A glutamate on a helix of the Arabidopsis UV-B-induced protein At3g17800 offers hydrogen bonds to both the backbone and a side chain of a nanobody's CDR3 loop. Beside it lie a largely hydrophobic patch and a stretch of loop and strand. The structures here are computed, and so is every verdict on binding, with no experiment behind either.

Target: ASSASNDASSGSSPKPIAPLQLQSPAGQFLSQILVSHPHLVPAAVEQQLEQLQTDRDSQGQNKDSASVPGTDIVLYRRIAELKENERRRTLEEILYALVVQKFMEANVSLVPSVSPSSDPSGRVDTWPTKVEKLERLHSPEMYEMIHNHLALILGSRMGDLNSVAQISKLRVGQVYAASVMYGYFLKRVDQRFQLEKTMKILPGGSDESKTSVEQAEGTATYQAAVSSHPEVGAFAGGVSAKGFGSEIKPSRLRSYVMSFDAETLQRYATIRSREAVGIIEKHTEALFGKPEIVITPEGTVDSSKDEQIKISFGGMKRLVLEAVTFGSFLWDVESHVDARYHFVLN

Starting nanobody: EVQLVESGGGLVKPGGSLRLSCAASGFTFSDYAAAWFRQAPGKEREFVSGISSGGSTTYADSVKGRFTISRDNAKNSLYLQMNSLRAEDTAVYYCAAYKLGYLSTYDYWGQGTLVTVSS

This is the structural model for those sequences.
């Protein structure tokens, strides 16, 4: 007999389990399984990936048929394009369902939206601010880097999480998306670090001025990672160098990353698949809405109707930790799916 | 495959009119802001007109009152109605589409269509 009675919720409509609503037939199917039997999602995904592979193989055979005299090559090509777009969307939604399933396994609820509520305070952050589950999901070395990321974003307010700021919703969304990318990068690096640590082949050495050198290395390594994600730096742009330096701590993973050449660092900072990039954008849009844009008379794109939101620093910390965790899970999920389907990588 | 294909360019006398079209394919055009740029020989590319995804329009000062930008999202098409044409309007006209995402600005460009205004 199952323990189905663990669902103690009663009397209200359930909140969505994730902000992005899946629209493909596979995505809608996986969404139902996520709600009813989340432990079955990996098996359902394997079935969907087999179907995708079968469909791809069939399309290869149709290309051979298109070379037969009398075939409408224009119509055939358009059908193939539609099928390819459907496959891409389906693969994106498989990645998303697997990330959502990882959050469910961790007993962490995703924030469903970032919008003004009927809450009397007017704040958007009505979600719990307790973050211990999110913090525990990462290795100690990865968490050292996450802590420094939070220090850069929150600055001196890391000690005053009840403070409330009024800030651009677009800017918060940009920090969220950059934090997803940073979590993806960190997980990728951490997996390599943990393997080399276990095998005792880490780069190393003693340094008598280690605290001072590690502080400088941490700042330089973080700035290199942030320059591929300028939204993080821009969010913290009002934070003084004093606040930056006082909150940044030495980190073993940072020292390890300093051993990378620029080509390796750039490769690790790049999201491997278009589908993963697409999911970051769609997930962030589901949380924060589509940005409104204006094309200026100079021909540049600008955001002219950006909504202001009221959010506590504790709420902001919760969002950033969720974003980093999302990126970390996305790396694992993308690698798992790629091993089975071999989609086009960046 | 993503494409923006301009058409409607040609030779026209000063004071005349011309309508440029841009056909978009391979992406969800309705999510994008769109614009016309132009480049005369030996000059830098300059902004002509833009239209947001919601339909708000912007014009360079040099074309205000003479040019009208519009879009038809059902046909994935962008248009530029050019009236009261002058010799200085002679240029290659480019269609562009822009989307502001949370990770990047995404843009696509066409190959251009030549407009020549001469007597």
């Amino acid at each position: 007999a199952s323990s189905a009675s663990n669902d103690a919720s009663s009397g209200s409509s359930p909140k969505p389990i994730a902000p992005l609503q899946l629209q493909s037939p596979a995505g809608q199917f996986l969404s139902q399984i996520l709600v009813s039997h989340p432990h079955l999602v990996p098996a359902a995904v394997e079935q969907q990936l087999e179907q995708l592979q079968t469909d791809r193989d069939s399309q290869g055979q149709n290309k051979d048929s298109a070379s037969v005299p009398g075939t409408d090559i224009v119509l055939y090509r358009r059908i193939a394009e539609l099928k390819e777009n459907e496959r891409r969307r389906t693969l994106e939604e498989i990645l998303y369902a697997l990330v959502v399933q990882k959050f469910m396994e961790a007993n962490v609820s995703l924030v469903p939206s970032v919008s003004p509520s009927s809450d009397p305070s007017g704040r958007v952050d009505t979600w719990p601010t307790k973050v211990e589950k999110l913090e525990r999901l990462h290795s100690p070395e990865m968490y050292e880097m996450i802590h420094n990321h939070l220090a850069l974003i929150l600055g001196s307010r890391m000690g005053d999480l009840n403070s409330v700021a009024q800030i651009s919703k677009l800017r918060v969304g940009q920090v969220y998306a950059a934090s997803v990318m940073y979590g993806y990068f960190l997980k990728r690096v951490d997996q390599r670090f943990q393997l080399e640590k276990t095998m005792k082949i880490l780069p190393g050495g003693s340094d008598e001025s280690k605290t001072s050198v590690e502080q400088a290395e941490g700042t330089a390594t973080y700035q290199a990672a942030v320059s591929s994600h300028p939204e993080v730096g821009a969010f913290a742009g009002g934070v003084s160098a004093k606040g930056f330096g006082s909150e940044i701590k030495p980190s073993r993973l940072r020292s390890y990353v300093m051993s990378f050449d620029a080509e390796t660092l750039q490769r690790y900072a790049t999201i491997r698949s278009r589908e993963a990039v697409g999911i970051i954008e769609k997930h962030t849009e589901a949380l924060f809405g589509k940005p409104e844009i204006v094309i200026t008379p100079e021909g540049t794109v600008d955001s002219s109707k950006d909504e202001q939101i009221k959010i506590s620093f504790g709420g902001m910390k919760r969002l950033v930790l969720e974003a980093v965790t999302f990126g970390s899970f996305l790396w694992d999920v993308e690698s798992h799916v790629d091993a089975r389907y071999h989609f086009v990588l960046n | 495959e993503v494409q923006l294909v301009e058409s409607g360019g040609g030779l026209v006398k000063p004071g005349g009119s011309l309508r440029l079209s841009c056909a978009a394919s391979g992406f969800t055009f309705s999510d994008y802001a769109a614009a016309w740029f132009r480049q005369a020989p030996g000059k830098e590319r300059e902004f002509v007109s833009g239209i947001s995804s919601g339909g708000s329009t912007t014009y360079a000062d040099s074309v205000k009152g003479r040019f009208t930008i519009s879009r038809d999202n059902a046909k994935n098409s962008l248009y530029l109605q050019m009236n009261s044409l002058r010799a200085e309007d002679t240029a290659v006209y480019y269609c562009a589409a822009y989307k502001l995402g949370y990770l990047s600005t995404y843009d696509y460009w066409g190959q251009g269509t030549l407009v020549t205004v001469s007597s």

Numbering is sequential along each chain, with no antibody scheme. The glutamate is target Glu281, and binder Leu100, Tyr102 and Leu103 cover the nearby patch. All changes are to the binder, and each candidate is built from and compared with the best design so far.

The first candidate combines Thr28Glu, Ser30Asp and Tyr98Val. Only Tyr98 has steady contacts, against target Ile295 and Val301. The candidate probably underperforms in silico and is dropped. Valine touches target Ile293 and Val301, but CDR3 loses its backbone bonds to Glu281 and its salt bridge to target Glu285. The larger ring may help position the loop.

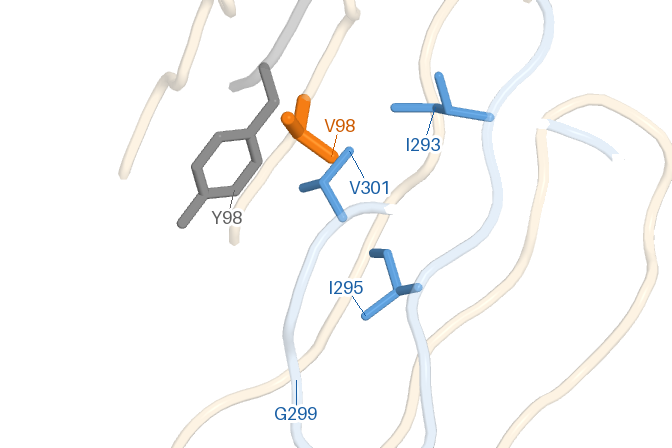
Tyr98Val near target Ile293, Ile295 and Val301, with the old side chain gray, the new one orange and target residues blue. These views use one predicted model apiece and draw its polar contacts as dashes; a bond that most other predictions lack is treated as absent in the text.

Thr28Asp and Tyr108His alter residues with no steady hold on the target. The computed result is about level, so the starting design stays. Neither new side chain finds a partner, which may be why.

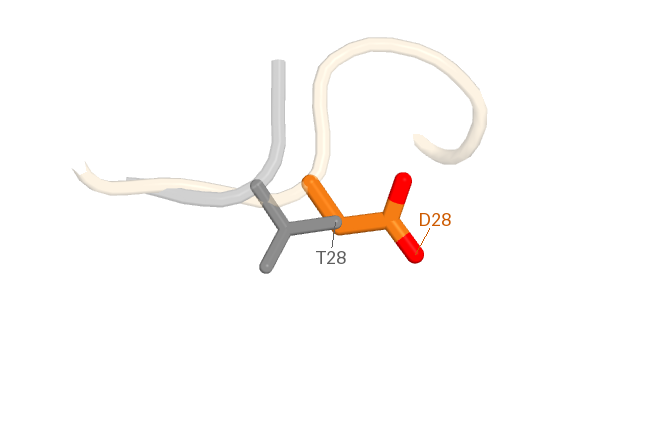
Thr28Asp, with no target residue close enough to draw.

Next come Ala35Leu and Tyr102His. Ala35 grazes target Ile295, while Tyr102 nestles among target residues including Leu170, Gln174, Thr284 and Phe288, and hydrogen-bonds to the Gly289 backbone. The pair roughly ties in silico and is not kept. Histidine holds part of the pocket without those hydrogen-bonding contacts, and leucine rests on Ile295, so a gain may offset a loss.

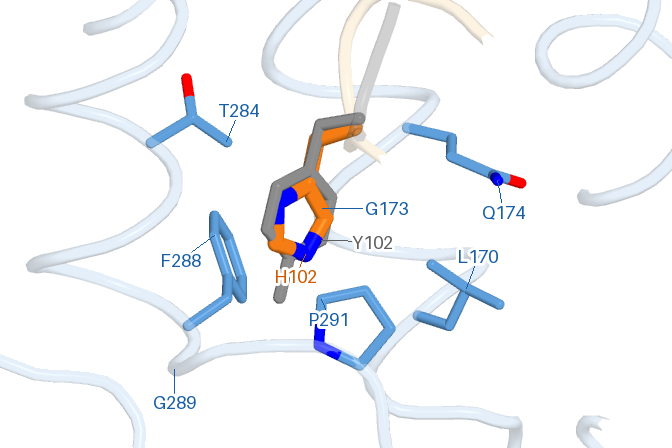
Tyr102His among target Leu170, Thr284, Phe288 and Pro291.

Tyr32His and Ser56Glu replace CDR1 and CDR2 residues that lack lasting contacts. Predicted performance hardly moves, and neither is retained. The glutamate only brushes target Val294, and the histidine stays unengaged.

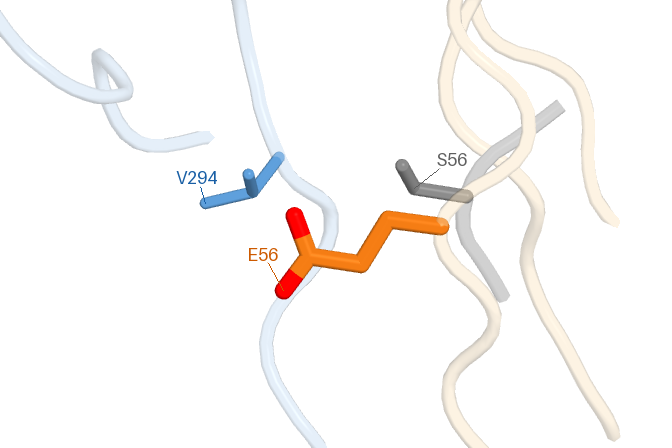
Ser56Glu beside target Val294.

Gly50Ala adds a methyl group where the binder just reaches target Ile295, and Tyr108Ser shrinks a residue outside the interface. This candidate about matches the starting design in silico and is set aside. Alanine settles against Ile295, but binder Thr58 loses its bond to that residue's backbone, perhaps an even trade.

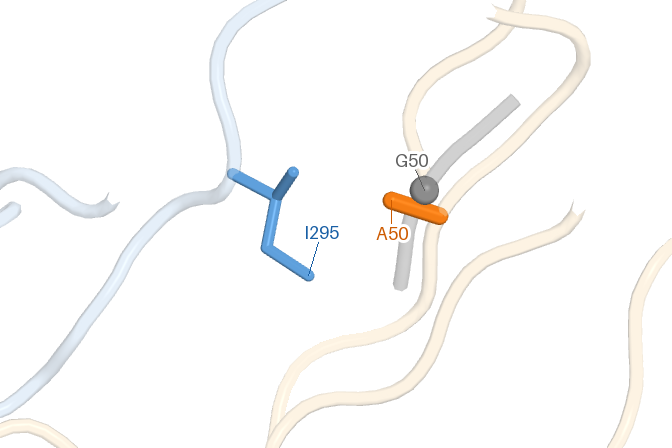
Gly50Ala beside target Ile295.

Ala35Arg, Leu103Met and Tyr108His arrive together. Ala35 skims Ile295, Tyr108 has no steady partner, and Leu103 lies against target Ala177, Met181, Ile280 and Glu281. The trio outperforms in silico and becomes the best design so far. Arginine lies along Ile295 and hydrogen-bonds to the backbone of target Gly299, while methionine trades Ala177 for Val277. Arginine's long stem and polar tip plausibly suit the strand region, though no change is isolated here.

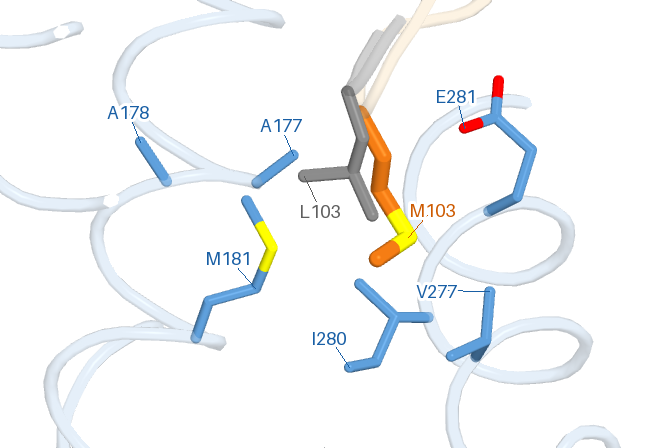
Leu103Met among target Ala177, Met181, Val277 and Ile280.

The following candidate carries Gly26Gln, Leu100Val, Tyr102Phe and Met103Asn. Gly26 is unengaged, Leu100 touches target Leu170, Pro291 and Ile293, and the other two sit against the helices. It underperforms in silico and is discarded. Although glutamine bonds to target Arg274, valine loses Pro291, phenylalanine lacks the bond to Gly289, and asparagine gives up Met181, Val277 and Ile280. Thinner hydrophobic contact is a likely cause.

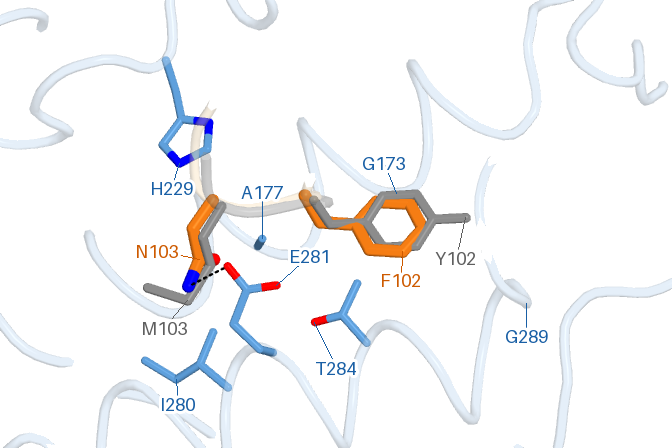
Tyr102Phe and Met103Asn near target His229, Ile280, Glu281 and Gly289.

Gly26Glu and Thr28Asp put acids at idle positions, while Met103Leu reverses the earlier change beside target Met181 and Val277. The outcome is a computed draw, and nothing is adopted. Glu26 forms a salt bridge with target Arg274, and leucine regains Ala177 in place of Val277. Methionine thus seems dispensable, pointing toward Arg35 for the earlier gain.

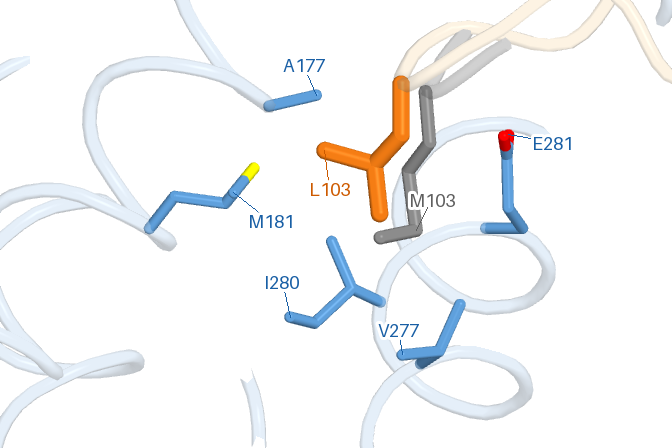
Met103Leu among target Ala177, Met181, Val277 and Ile280.

Met103Leu returns at the helical patch, now with Ala33Thr, Ser52Thr and Lys99Arg. Ala33 touches target Ile295, Ser52 grazes it, and Lys99 pairs with target Glu285. This set slightly outperforms in silico, and all four changes carry forward. Both threonines contact Ile295, though binder Arg35 slips off it, while Arg99 keeps the salt bridge and leucine recovers Ala177. The added methyl at position 52 may help, but the credit cannot be divided.

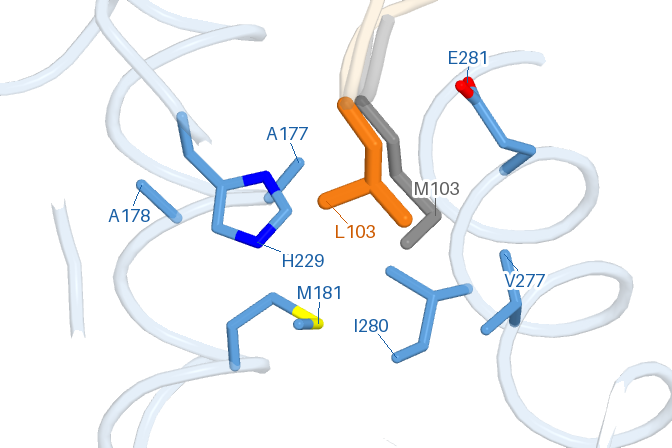
Met103Leu near target Ala177, Met181, His229 and Glu281.

Thr33Ala trims a side chain resting on Ile295, and Thr105Glu charges one with no steady contact. In silico, the pair outperforms the best design so far and replaces it. Alanine only skims Ile293 and Ile295, and the glutamate finds no partner. However, binder Arg35 regains Ile295 and binder Phe47 regains target Pro297, so a smaller residue 33 may let its neighbors settle.

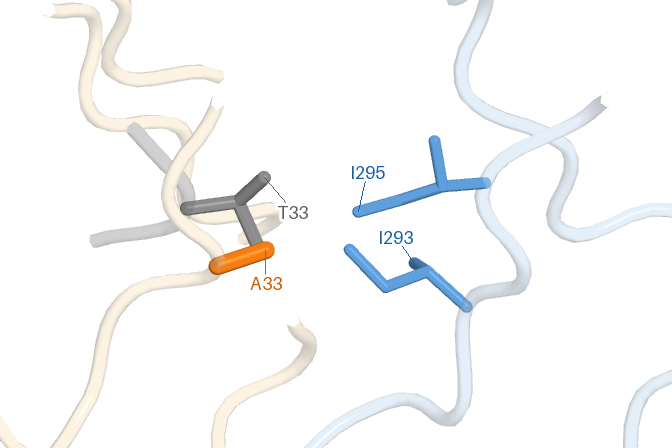
Thr33Ala beside target Ile293 and Ile295.

Glu105Val alone swaps that unpartnered acid for a hydrophobic residue. The prediction is essentially unchanged, and Glu105 stays. Valine makes no steady contact either, which suggests that the previous gain owes little to the charge.

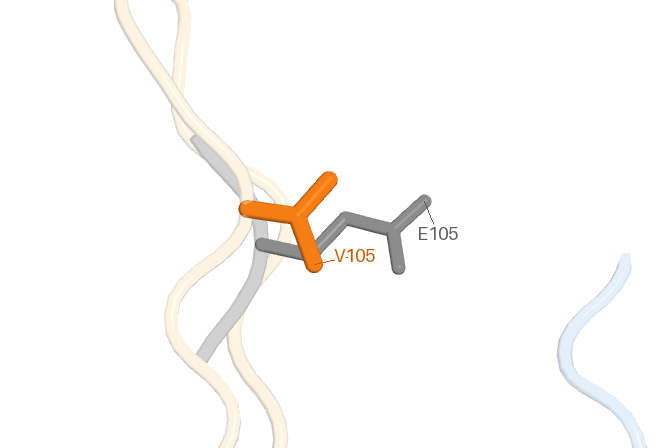
Glu105Val, with no target residue within drawing range.

Ser30Glu changes a residue at the fringe of target Lys290, and Tyr102Asn replaces the ring lodged among Leu170, Thr284 and Phe288. The candidate underperforms by a wide margin in silico and is rejected. No reliable binding pose emerges, so new contacts cannot be read. Losing the ring is the likelier cause, since histidine, tolerated earlier, retains a flat aromatic surface that asparagine lacks.

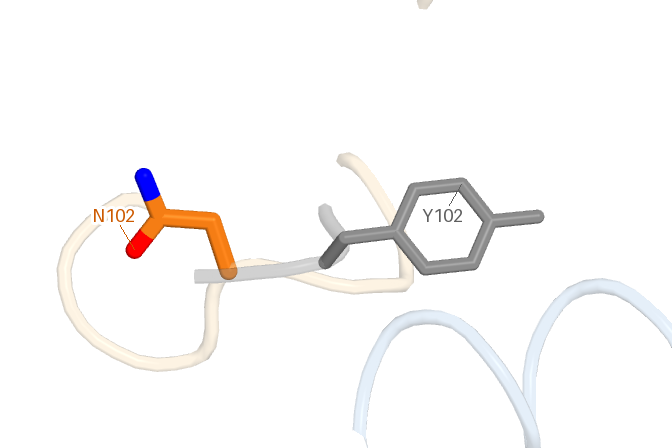
Tyr102Asn, with the old binder laid onto the new pose and no target residue near enough to draw.

Ser104Pro and Glu105Thr alter adjacent CDR3 residues, the first lightly touching Glu281 and the second free. Together they underperform heavily in silico and are dropped. Neither new residue holds the target, and binder Tyr102 and Leu103 lose their backbone bonds to Glu281. Because earlier designs accommodate Thr105, suspicion falls on proline, which lacks an amide hydrogen and restricts the loop's shape.

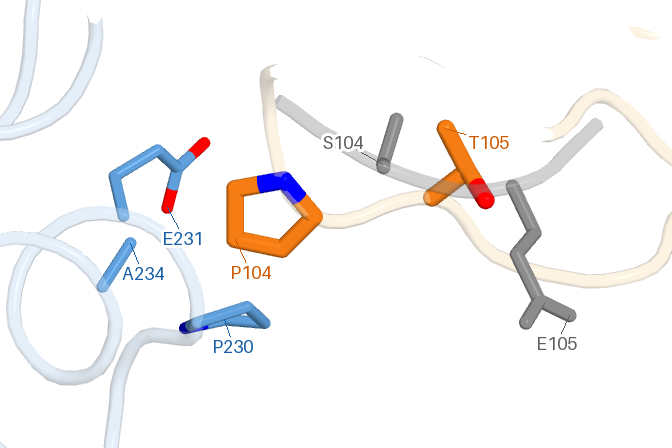
Ser104Pro and Glu105Thr near target Pro230, Glu231 and Ala234.

Glu105Thr is next paired with Ser53Tyr, both at positions without steady contacts. This candidate outperforms in silico, and both changes are kept. Tyrosine lies against target Lys290 and Ile293 and hydrogen-bonds to the Pro291 backbone, while binder Ser104 gains a backbone bond to Glu281. Thr105 remains unengaged, so the ring's reach into the target loop is the probable benefit.

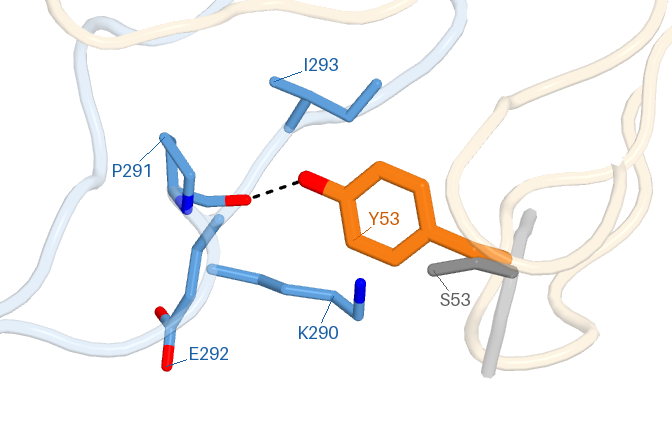
Ser53Tyr beside target Lys290, Pro291, Glu292 and Ile293.

Tyr53Ser takes that ring off the target loop, joined by Ala97Thr at a noncontacting position and Gly101Val at the edge of Glu281. The combination underperforms in silico and is not adopted. Serine and threonine make no steady contacts, valine only grazes the target, and binder residues 102 and 103 lose their backbone bonds to Glu281. Both the missing ring and a less flexible CDR3 could contribute.

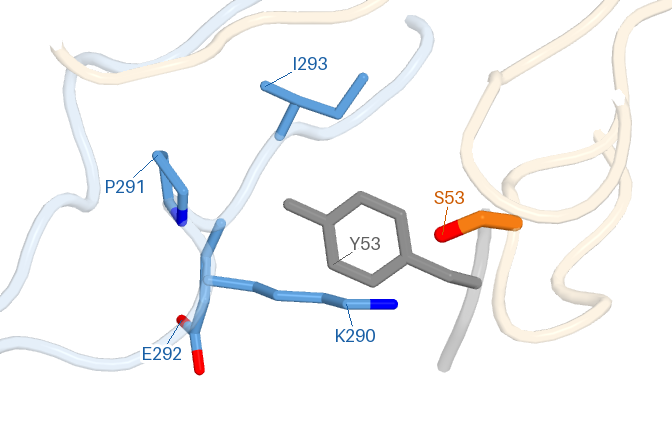
Tyr53Ser beside target Lys290, Pro291 and Ile293.

Tyr53Trp enlarges the ring that rests on Lys290 and Ile293. It performs about equally in silico, so tyrosine remains. Tryptophan keeps those contacts and the bond to Pro291, suggesting that either aromatic hydrogen-bond donor can serve.

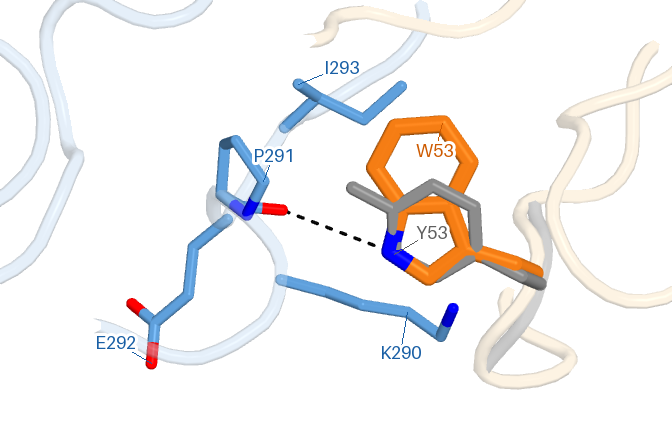
Tyr53Trp beside target Lys290, Pro291 and Ile293.

The best design overall is the candidate that introduces Ser53Tyr. Its net changes are Ala35Arg, Ser52Thr, Ser53Tyr, Lys99Arg and Tyr108His, and it far outperforms the starting nanobody in silico, with a confidently predicted interface.

Final nanobody: EVQLVESGGGLVKPGGSLRLSCAASGFTFSDYAARWFRQAPGKEREFVSGITYGGSTTYADSVKGRFTISRDNAKNSLYLQMNSLRAEDTAVYYCAAYRLGYLSTYDHWGQGTLVTVSS

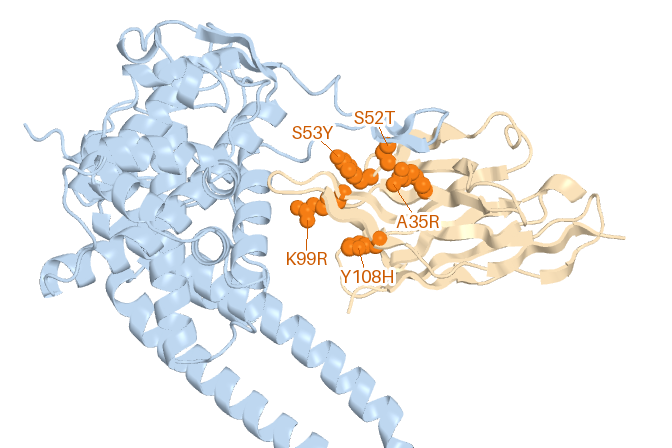
The final complex, with the target pale blue, the binder pale orange and side chains that differ from the start as orange spheres.

Against this target, the predictions favor a CDR3 whose backbone at positions 102 to 104 can bond to target Glu281. They favor a ring at 102, with tyrosine making the fullest contacts, flanked by leucine at 100 and leucine or methionine at 103. Tyr98 may support the loop, and lysine or arginine at 99 pairs with target Glu285.

Along the target's loop and strands, the favored designs place tyrosine or tryptophan at binder position 53 and gather Arg35, Phe47, Thr52 and Thr58 around target Ile295, with a small residue at 33. Positions 28, 105 and 108 appear permissive. The predictions argue against asparagine at 102 or 103, proline at 104 and possibly valine at 98 or 101, although each is tested only alongside other changes. The recurring warning sign is a CDR3 that loses its backbone hold on Glu281.